# An antibody against a DUF2849 protein from Ferrovibrio

Our target was a DUF2849 domain-containing protein from Ferrovibrio, or possibly one domain of it. The site combined a helical face, rich in alanines and polar side chains, with neighboring strands and loops.

The target sequence: MAKAPKLNSQPQIVTANDLRSGDTVYLTVTGGWTRRIAEAAVVANVEAGAALLAEAEAQAKQNIVVAPYLIPVDASVTPPKPIQYREVLRAEGPSTETRPAA

The starting antibody Fv: VH: QVQLVQSGAEVKKPGASVKVSCKASGYTFTDYAINWMRQAPGQGLEWMGWIYPDSGVTTYADKFQGRVTFTLDTSISTAYMELSRLRSDDTAVYYCARRVYGRGIRYVLDIWGQGTLVTVSS VL: DVVMTQSPLSLPVTLGQPASISCRSSQSLVDSNGNSLLHWYLQKPGQSPQLLIYEASKRASGVPDRFSGSGSGTDFTLKISRVEAEDVGVYYCMQRLLFKYTFGQGTKLEIK

A model of the two together, with the target as the first chain:
Amino acid sequence: MAKAPKLNSQPQIVTANDLRSGDTVYLTVTGGWTRRIAEAAVVANVEAGAALLAEAEAQAKQNIVVAPYLIPVDASVTPPKPIQYREVLRAEGPSTETRPAA
Amino acid sequence: QVQLVQSGAEVKKPGASVKVSCKASGYTFTDYAINWMRQAPGQGLEWMGWIYPDSGVTTYADKFQGRVTFTLDTSISTAYMELSRLRSDDTAVYYCARRVYGRGIRYVLDIWGQGTLVTVSS
Amino acid sequence: DVVMTQSPLSLPVTLGQPASISCRSSQSLVDSNGNSLLHWYLQKPGQSPQLLIYEASKRASGVPDRFSGSGSGTDFTLKISRVEAEDVGVYYCMQRLLFKYTFGQGTKLEIK
Repeated sequence: MAKAPKLNSQPQIVTANDLRSGDTVYLTVTGGWTRRIAEAAVVANVEAGAALLAEAEAQAKQNIVVAPYLIPVDASVTPPKPIQYREVLRAEGPSTETRPAA
Repeated sequence: QVQLVQSGAEVKKPGASVKVSCKASGYTFTDYAINWMRQAPGQGLEWMGWIYPDSGVTTYADKFQGRVTFTLDTSISTAYMELSRLRSDDTAVYYCARRVYGRGIRYVLDIWGQGTLVTVSS
Repeated sequence: DVVMTQSPLSLPVTLGQPASISCRSSQSLVDSNGNSLLHWYLQKPGQSPQLLIYEASKRASGVPDRFSGSGSGTDFTLKISRVEAEDVGVYYCMQRLLFKYTFGQGTKLEIK
């Protein structure tokens, strides 16, 4: 577990909820959204995540997704694993696949 | 109705800077990213980067990193592109374009400005 | 960075005949949902570029059905079934990966 500055220095992905389905989704390198965290675009830290988040916020204004935000992940494993337990649970929730994406 | 209008042609000497404006009308300026491209005489289109007016976040193409700066004046719905340390091979028509999102049409540059010729010569 | 390669770069065509333009990407442009992030633009003489085909195969509003796009992964094709005089200009493919855009070199279509 990193201190607050260390969380910002951890790799990041963007998560949101799909506007229509309510599913937990992750932003991909193509700018699309996936229910599988393994397909999420990973950036090195919060600063590198600014472009990722701006893309997601633009899509939220166009009613594609709701409430996009950056989350820290452990990218040393495949698929990346969220550092925060609530985000692990969101990845495994009933609106996703029947089990966490690999 | 929806349009992007750019500032007029410029003639600059090598080593100078140029600032091109791009004024938006007919839509909510802060809802869409503005992309910048250029086209040298007889050459193809080259993407320079984008700015998202809502947050001010920018992305620059690697070739231009360190020489180009995108800025905004949201009170007049205007984006600016400034290119510094000009060289003769920066002579080009510079374009701004709006990036659109929506169901069925994603990540396209739907509305382009008319272009601004920048000539760099001694 | 993604490299986009178009061929041919110059395309003289007889009126009424078909034309075909190829675009190749150094990386796959298809996402996990099957969407292609490959778009085609036409720049008519003296004009700004205009959107022609988006997501590889979808025609933009007002584009005649003689224009069609196809392809997947790294190889994409724009076809014009019967070339008309108003089709003259430079055709560009464009991709968007990692929130960055890349244009192909352009294909100049001319009536011979």

Every structure and every effect on binding here came from computation rather than measurement. Residues were numbered sequentially along each chain, and I'll mark the antibody's as heavy or light.

At the start, the heavy chain covered the target helix from Ala50 to Gln62, while the light chain gathered around target Val29 and Thr30. Both chains reached target Glu55. A script chose the mutations, and each trial was made on the best design so far, the baseline, and compared with it.

## The helix face and the neighboring loop

Trial 1 changed heavy tyrosine 52 to isoleucine, in CDR-H2, where the ring lay against target Ala54 and Ala58. The mutant ranked worse and was dropped. It could not be placed reliably, so I can only suggest that a branched side chain covered those alanines less well.

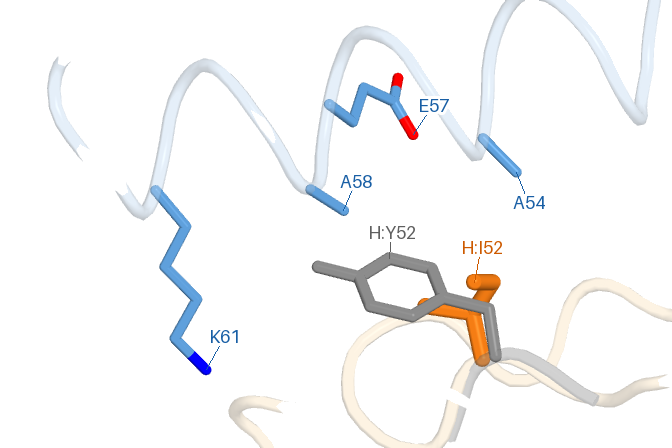
Heavy tyrosine 52 (gray) to isoleucine (orange), with target Ala54, Glu57, Ala58 and Lys61 in blue. Here and below, any dashes link polar atoms that lie close in one sampled model; the discussion ignores those that don't recur across predictions.

Trial 2 took light leucine 37 to glutamine, at a CDR-L1 contact with target Thr30. The calculation favored it, and it became the baseline. Glutamine only grazed Thr30, and light Asn33 lost its hydrogen bond to the target Trp33 backbone, so the contacts did not explain the gain.

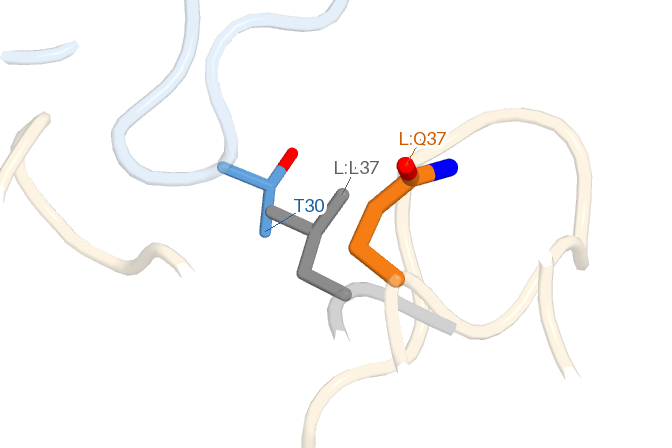
Light leucine 37 to glutamine, beside target Thr30.

Trial 3 paired heavy aspartate 31 to glutamate with heavy tyrosine 32 to leucine, both in CDR-H1. The aspartate had formed a salt bridge with target Lys61, and the tyrosine had touched and hydrogen-bonded target Gln62. The pair was inferior by the score and was discarded. Glutamate merely brushed Gln62 and leucine held nothing steadily, which probably loosened this end of the interface.

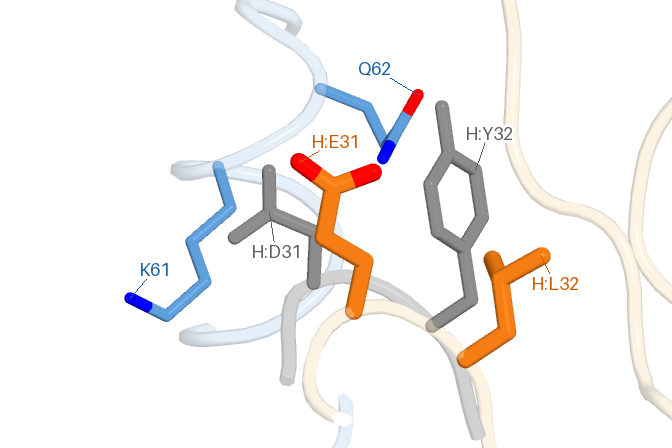
Heavy aspartate 31 to glutamate and tyrosine 32 to leucine, near target Lys61 and Gln62.

## Around target Glu55

Trial 4 combined heavy glycine 104 to aspartate with light arginine 96 to glutamine. The glycine had no stable contact, while the arginine formed a salt bridge with target Glu55. This design was predicted to bind better, and both mutations were kept. Glutamine hydrogen-bonded the target Thr30 backbone, and heavy Arg103 gained a bond to the target Ile64 backbone. Those bonds may have helped, though neither mutation could be credited alone.

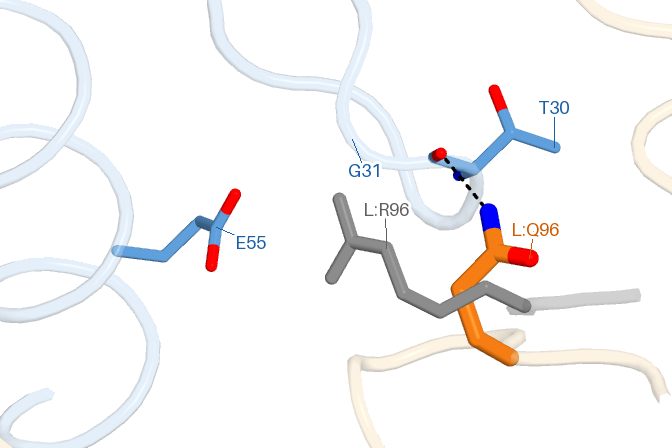
Light arginine 96 to glutamine, with target Thr30, Gly31 and Glu55.

In trial 5, the mutation was heavy arginine 99 to alanine, at a CDR-H3 salt bridge to target Glu55. It ranked far worse, so arginine stayed. Alanine made no lasting contact, and although heavy Tyr52 picked up a hydrogen bond to Glu55, that probably could not replace the glutamate's only remaining charged partner.

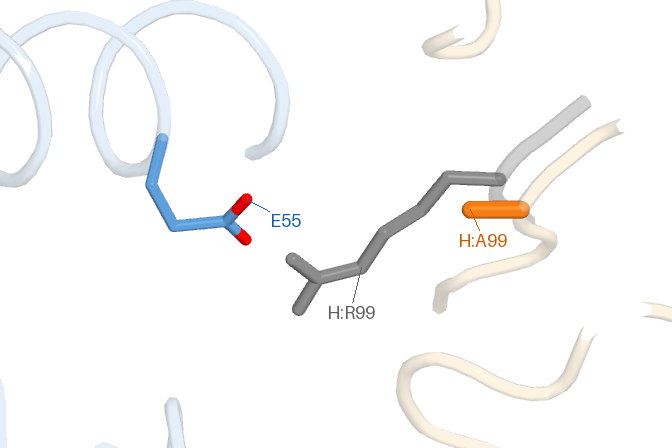
Heavy arginine 99 to alanine, near target Glu55.

Trial 6 joined heavy tyrosine 52 to isoleucine with light glutamine 96 to arginine. The tyrosine had covered target Ala54 and Ala58, and the glutamine had bonded the target Thr30 backbone. The calculation strongly disfavored the pair, and the baseline held. Arginine regained its salt bridge to target Glu55, but isoleucine reached only Ala54, which heavy Trp50 no longer touched. Thinner helix packing was a plausible cause.

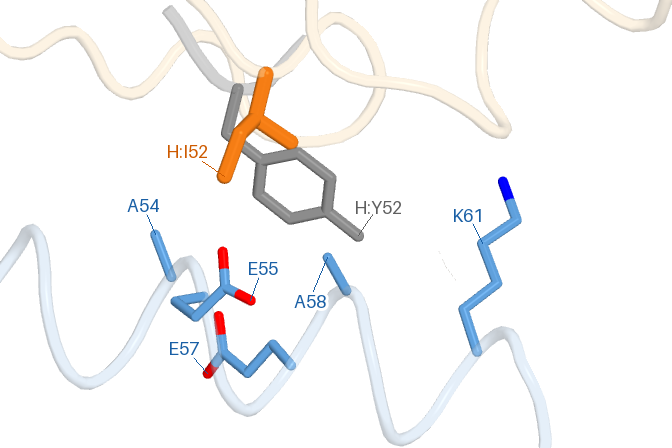
Heavy tyrosine 52 to isoleucine, with target Ala54, Glu55, Glu57, Ala58 and Lys61.

Trial 7 changed heavy serine 55 to histidine, where serine had just skimmed target Ala54. The result was a poorer predicted binder and was set aside. Histidine only brushed target Glu57, while heavy Trp50 lost target Ala54 and heavy Arg103 lost its bond to target Ile64. Perhaps the extra bulk shifted the fit.

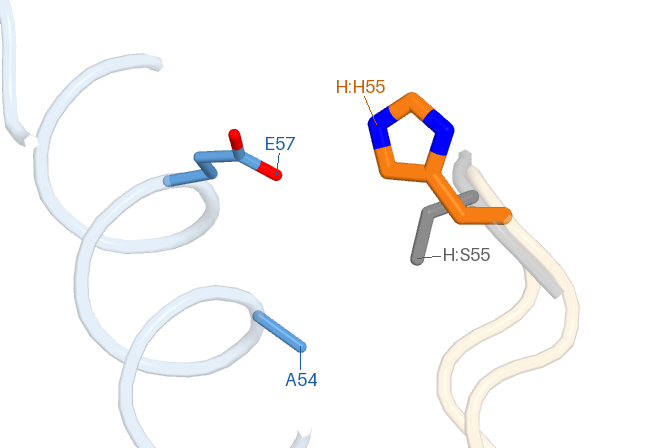
Heavy serine 55 to histidine, near target Ala54 and Glu57.

Trial 8 took heavy tyrosine 52 to asparagine, replacing the ring over target Ala54 and Ala58. It was far inferior by the score and was not kept. Asparagine scarcely reached either alanine, and heavy Trp50 again lost Ala54. A short, polar side chain seemed a poor cover for those methyl groups.

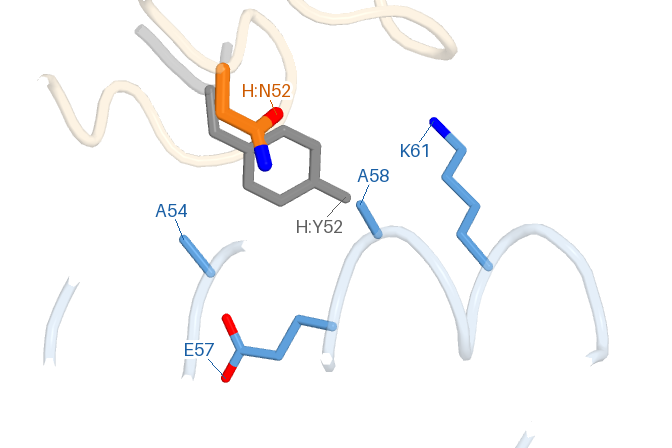
Heavy tyrosine 52 to asparagine, with target Ala54, Glu57, Ala58 and Lys61.

Trial 9 made two light-chain mutations, asparagine 33 to aspartate and glutamine 96 to lysine. The asparagine by then had no steady partner, and the glutamine bonded the target Thr30 backbone. The pair ranked better and became the baseline. Aspartate stayed out of contact, lysine formed a salt bridge with target Glu55, and light Phe99 traded target Leu27 for Ala51. The charge pair may have outweighed some packing lost by heavy Tyr101, but lysine was not tested alone.

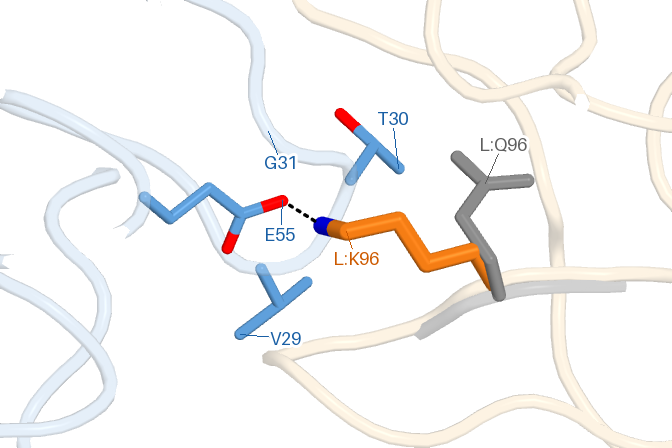
Light glutamine 96 to lysine, with target Val29, Thr30, Gly31 and Glu55.

Trial 10 tried heavy arginine 99 to alanine on this baseline, where the arginine only grazed target Glu55. The mutant was a better predicted binder and was carried forward. Alanine made no stable contact, but heavy Tyr107 settled against Glu55. Why the reversal from trial 5? Most likely light Lys96 now supplied the positive charge, leaving the bulky arginine dispensable.

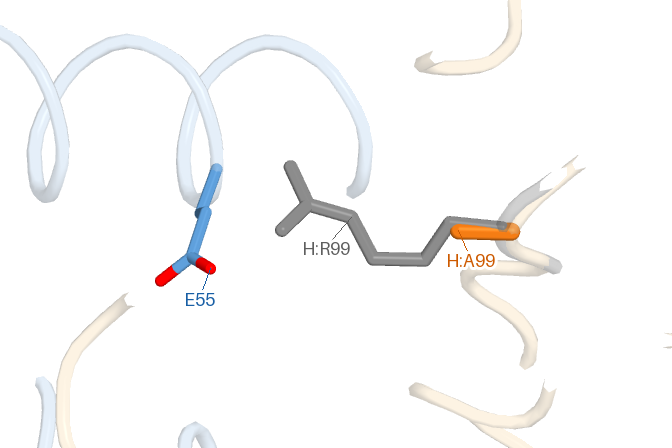
Heavy arginine 99 to alanine, beside target Glu55.

## The aromatic contacts and the rim

Trial 11 combined heavy tyrosine 107 to aspartate with light leucine 98 to phenylalanine. The tyrosine had lain against target Gly31 and Glu55, hydrogen-bonding the Gly31 backbone and Gln59; the leucine had touched target Val29 and Leu52. The design was predicted to bind worse and was dropped. Aspartate sat close to Glu55, where the like charges probably repelled. Phenylalanine kept the packing and backbone hydrogen bond with Val29 but lost Leu52, so either mutation could have contributed.

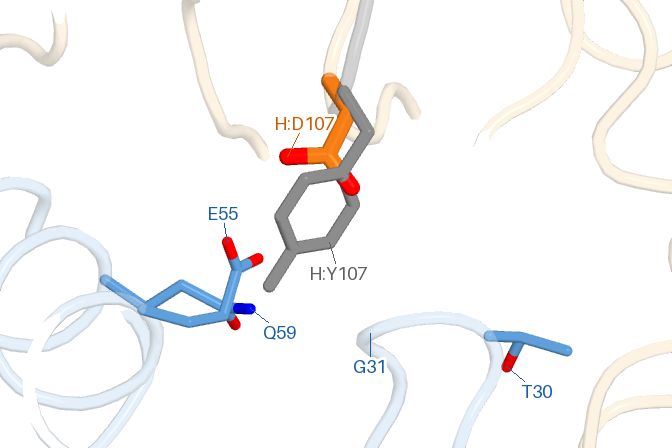
Heavy tyrosine 107 to aspartate, with target Thr30, Gly31, Glu55 and Gln59.

Trial 12 paired heavy tyrosine 32 to aspartate with light lysine 96 to arginine; the old residues had engaged target Gln62 and Glu55, respectively. It ranked about the same, so the baseline stood. Aspartate lost Gln62, while arginine kept the salt bridge and added hydrogen bonds to the backbone of target Val29 and Thr30. Heavy Arg103 also changed partners. Gains and losses may have cancelled.

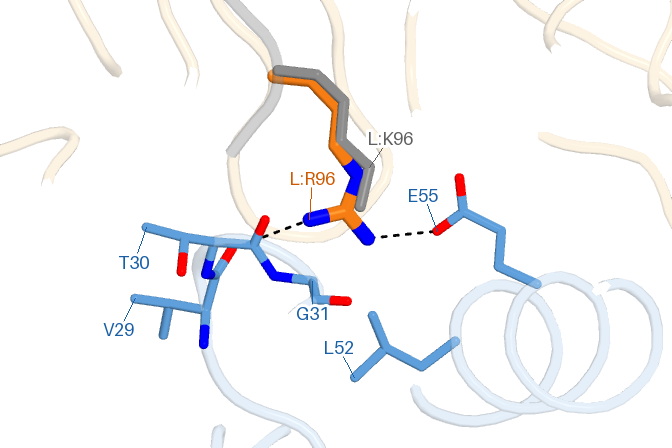
Light lysine 96 to arginine, with target Val29, Thr30, Gly31, Leu52 and Glu55.

Trial 13 changed heavy tyrosine 52 to phenylalanine, where the ring now spanned target Ala54, Glu57 and Ala58. The calculation disfavored it, and tyrosine stayed. Phenylalanine touched the same residues, so the hydroxyl seemed to matter in a way the contacts did not reveal.

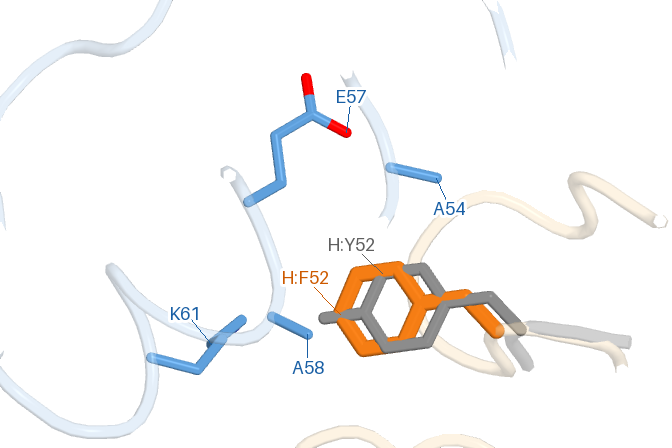
Heavy tyrosine 52 to phenylalanine, with target Ala54, Glu57, Ala58 and Lys61.

Trial 14 brought together heavy valine 57 to tyrosine and light glutamine 37 to glycine. Valine had rested on target Ala50 and Ala54, and glutamine had grazed target Thr30. The pair ranked worse and was discarded. The new tyrosine added packing and a backbone hydrogen bond at target Ala51, while glycine made no steady contact. But heavy Trp50, Tyr52 and Asp31 lost contacts with target Ala51, Ala54 and Lys61, respectively, suggesting that the ring displaced its neighbors, though glycine may have shared the blame.

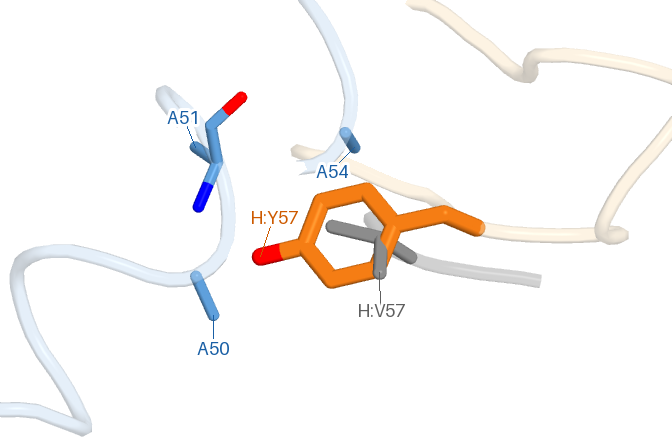
Heavy valine 57 to tyrosine, with target Ala50, Ala51 and Ala54.

Trial 15 took heavy tyrosine 107 to phenylalanine, at the residue that hydrogen-bonded target Gln59 and the Gly31 backbone. The two designs were comparable by the score, and tyrosine remained. Phenylalanine lay against target Gly31, Glu55 and Gln59, so the ring probably mattered more than the hydrogen bonds.

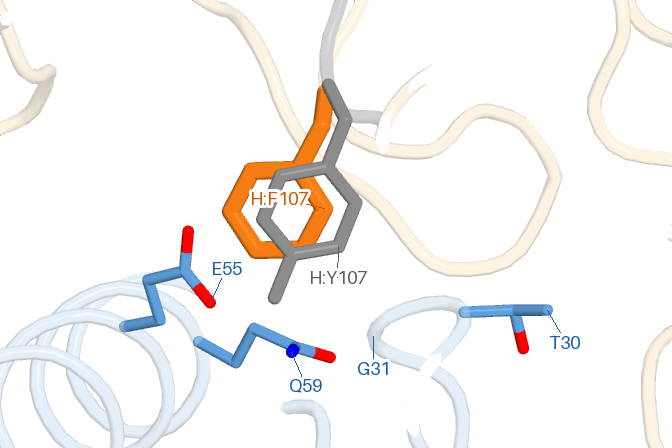
Heavy tyrosine 107 to phenylalanine, with target Thr30, Gly31, Glu55 and Gln59.

Trial 16 changed light phenylalanine 99 to asparagine, where CDR-L3 met target Ala51 and Leu52. This poorer predicted binder was set aside. Asparagine kept only Ala51, and new hydrogen bonds elsewhere apparently did not repay the lost hydrophobic contact.

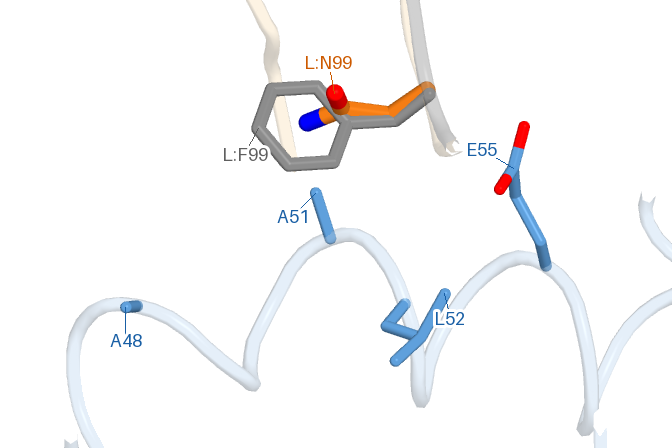
Light phenylalanine 99 to asparagine, with target Ala48, Ala51, Leu52 and Glu55.

Trial 17 tested heavy aspartate 31 to glutamate alone, at the salt bridge to target Lys61. Predicted binding was about unchanged, and aspartate stayed. Glutamate hydrogen-bonded target Gln62 instead, apparently an even trade. That pointed toward the loss of heavy Tyr32 as the trouble in trial 3, although the baseline had since changed.

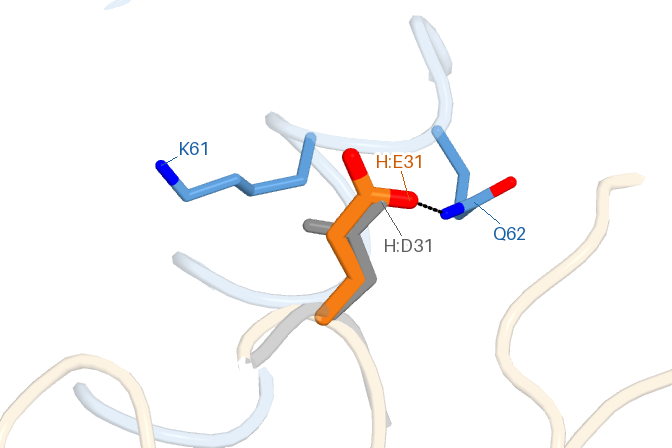
Heavy aspartate 31 to glutamate, near target Lys61 and Gln62.

Trial 18 combined light aspartate 31 to arginine with light leucine 98 to isoleucine. The aspartate had touched target Thr30; the leucine had met target Val29 and Leu52, bonding backbone to backbone with Val29. The design ranked far worse and was dropped. No reliable bound arrangement emerged, so the contacts offered no explanation, and neither mutation could be singled out.

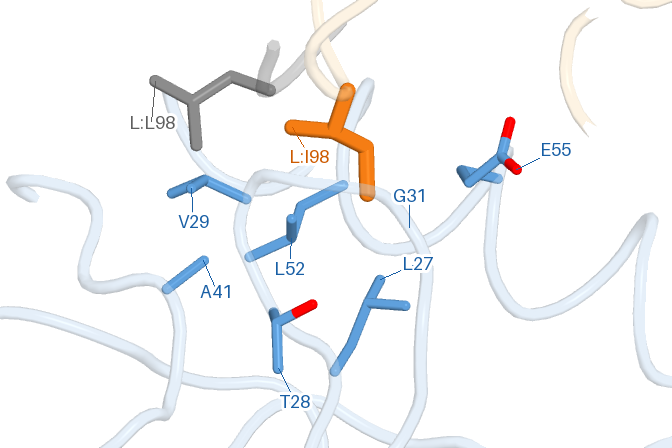
Light leucine 98 to isoleucine, with target residues including Val29, Leu52 and Glu55.

## What the target wanted

The best design came from trial 10 and ranked far better than the start, with a confidently predicted interface. Its heavy chain carried arginine 99 to alanine and glycine 104 to aspartate. Its light chain carried asparagine 33 to aspartate, leucine 37 to glutamine and arginine 96 to lysine.

Its sequence: VH: QVQLVQSGAEVKKPGASVKVSCKASGYTFTDYAINWMRQAPGQGLEWMGWIYPDSGVTTYADKFQGRVTFTLDTSISTAYMELSRLRSDDTAVYYCARAVYGRDIRYVLDIWGQGTLVTVSS VL: DVVMTQSPLSLPVTLGQPASISCRSSQSLVDSDGNSQLHWYLQKPGQSPQLLIYEASKRASGVPDRFSGSGSGTDFTLKISRVEAEDVGVYYCMQKLLFKYTFGQGTKLEIK

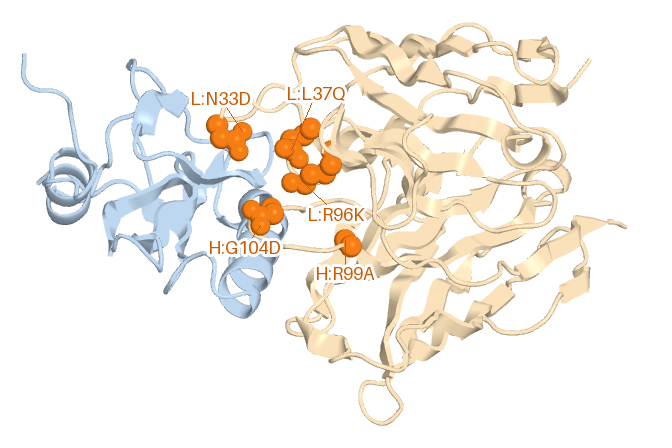
The final complex, with the target pale blue, the antibody pale orange and side chains that differ from the start as orange spheres.

So what did the predictions favor? Over the target's helical alanines, they favored tyrosine at heavy 52, which outranked every replacement tried, flanked by heavy Trp50 and a compact Val57. At heavy 107, either tyrosine or phenylalanine served. Around target Val29 and Leu52, they favored hydrophobic side chains, light Leu98 and Phe99.

They also favored a positive partner for target Glu55, supplied by light Lys96; with that in place, alanine was preferred to arginine at heavy 99. At the rim, the best model had heavy Asp31 and Asp54 meeting target Lys61, heavy Tyr32 meeting target Gln62, and heavy Arg103 reaching target Asp18 and Ile64.

The predictions argued against leaving target Glu55 without a countercharge, putting small polar residues at heavy 52 or light 99, or placing histidine at heavy 55. More tentatively, because these came in paired mutations, they discouraged an acid at heavy 107, extra bulk at heavy 57, and disturbing light Asp31 and Leu98 together.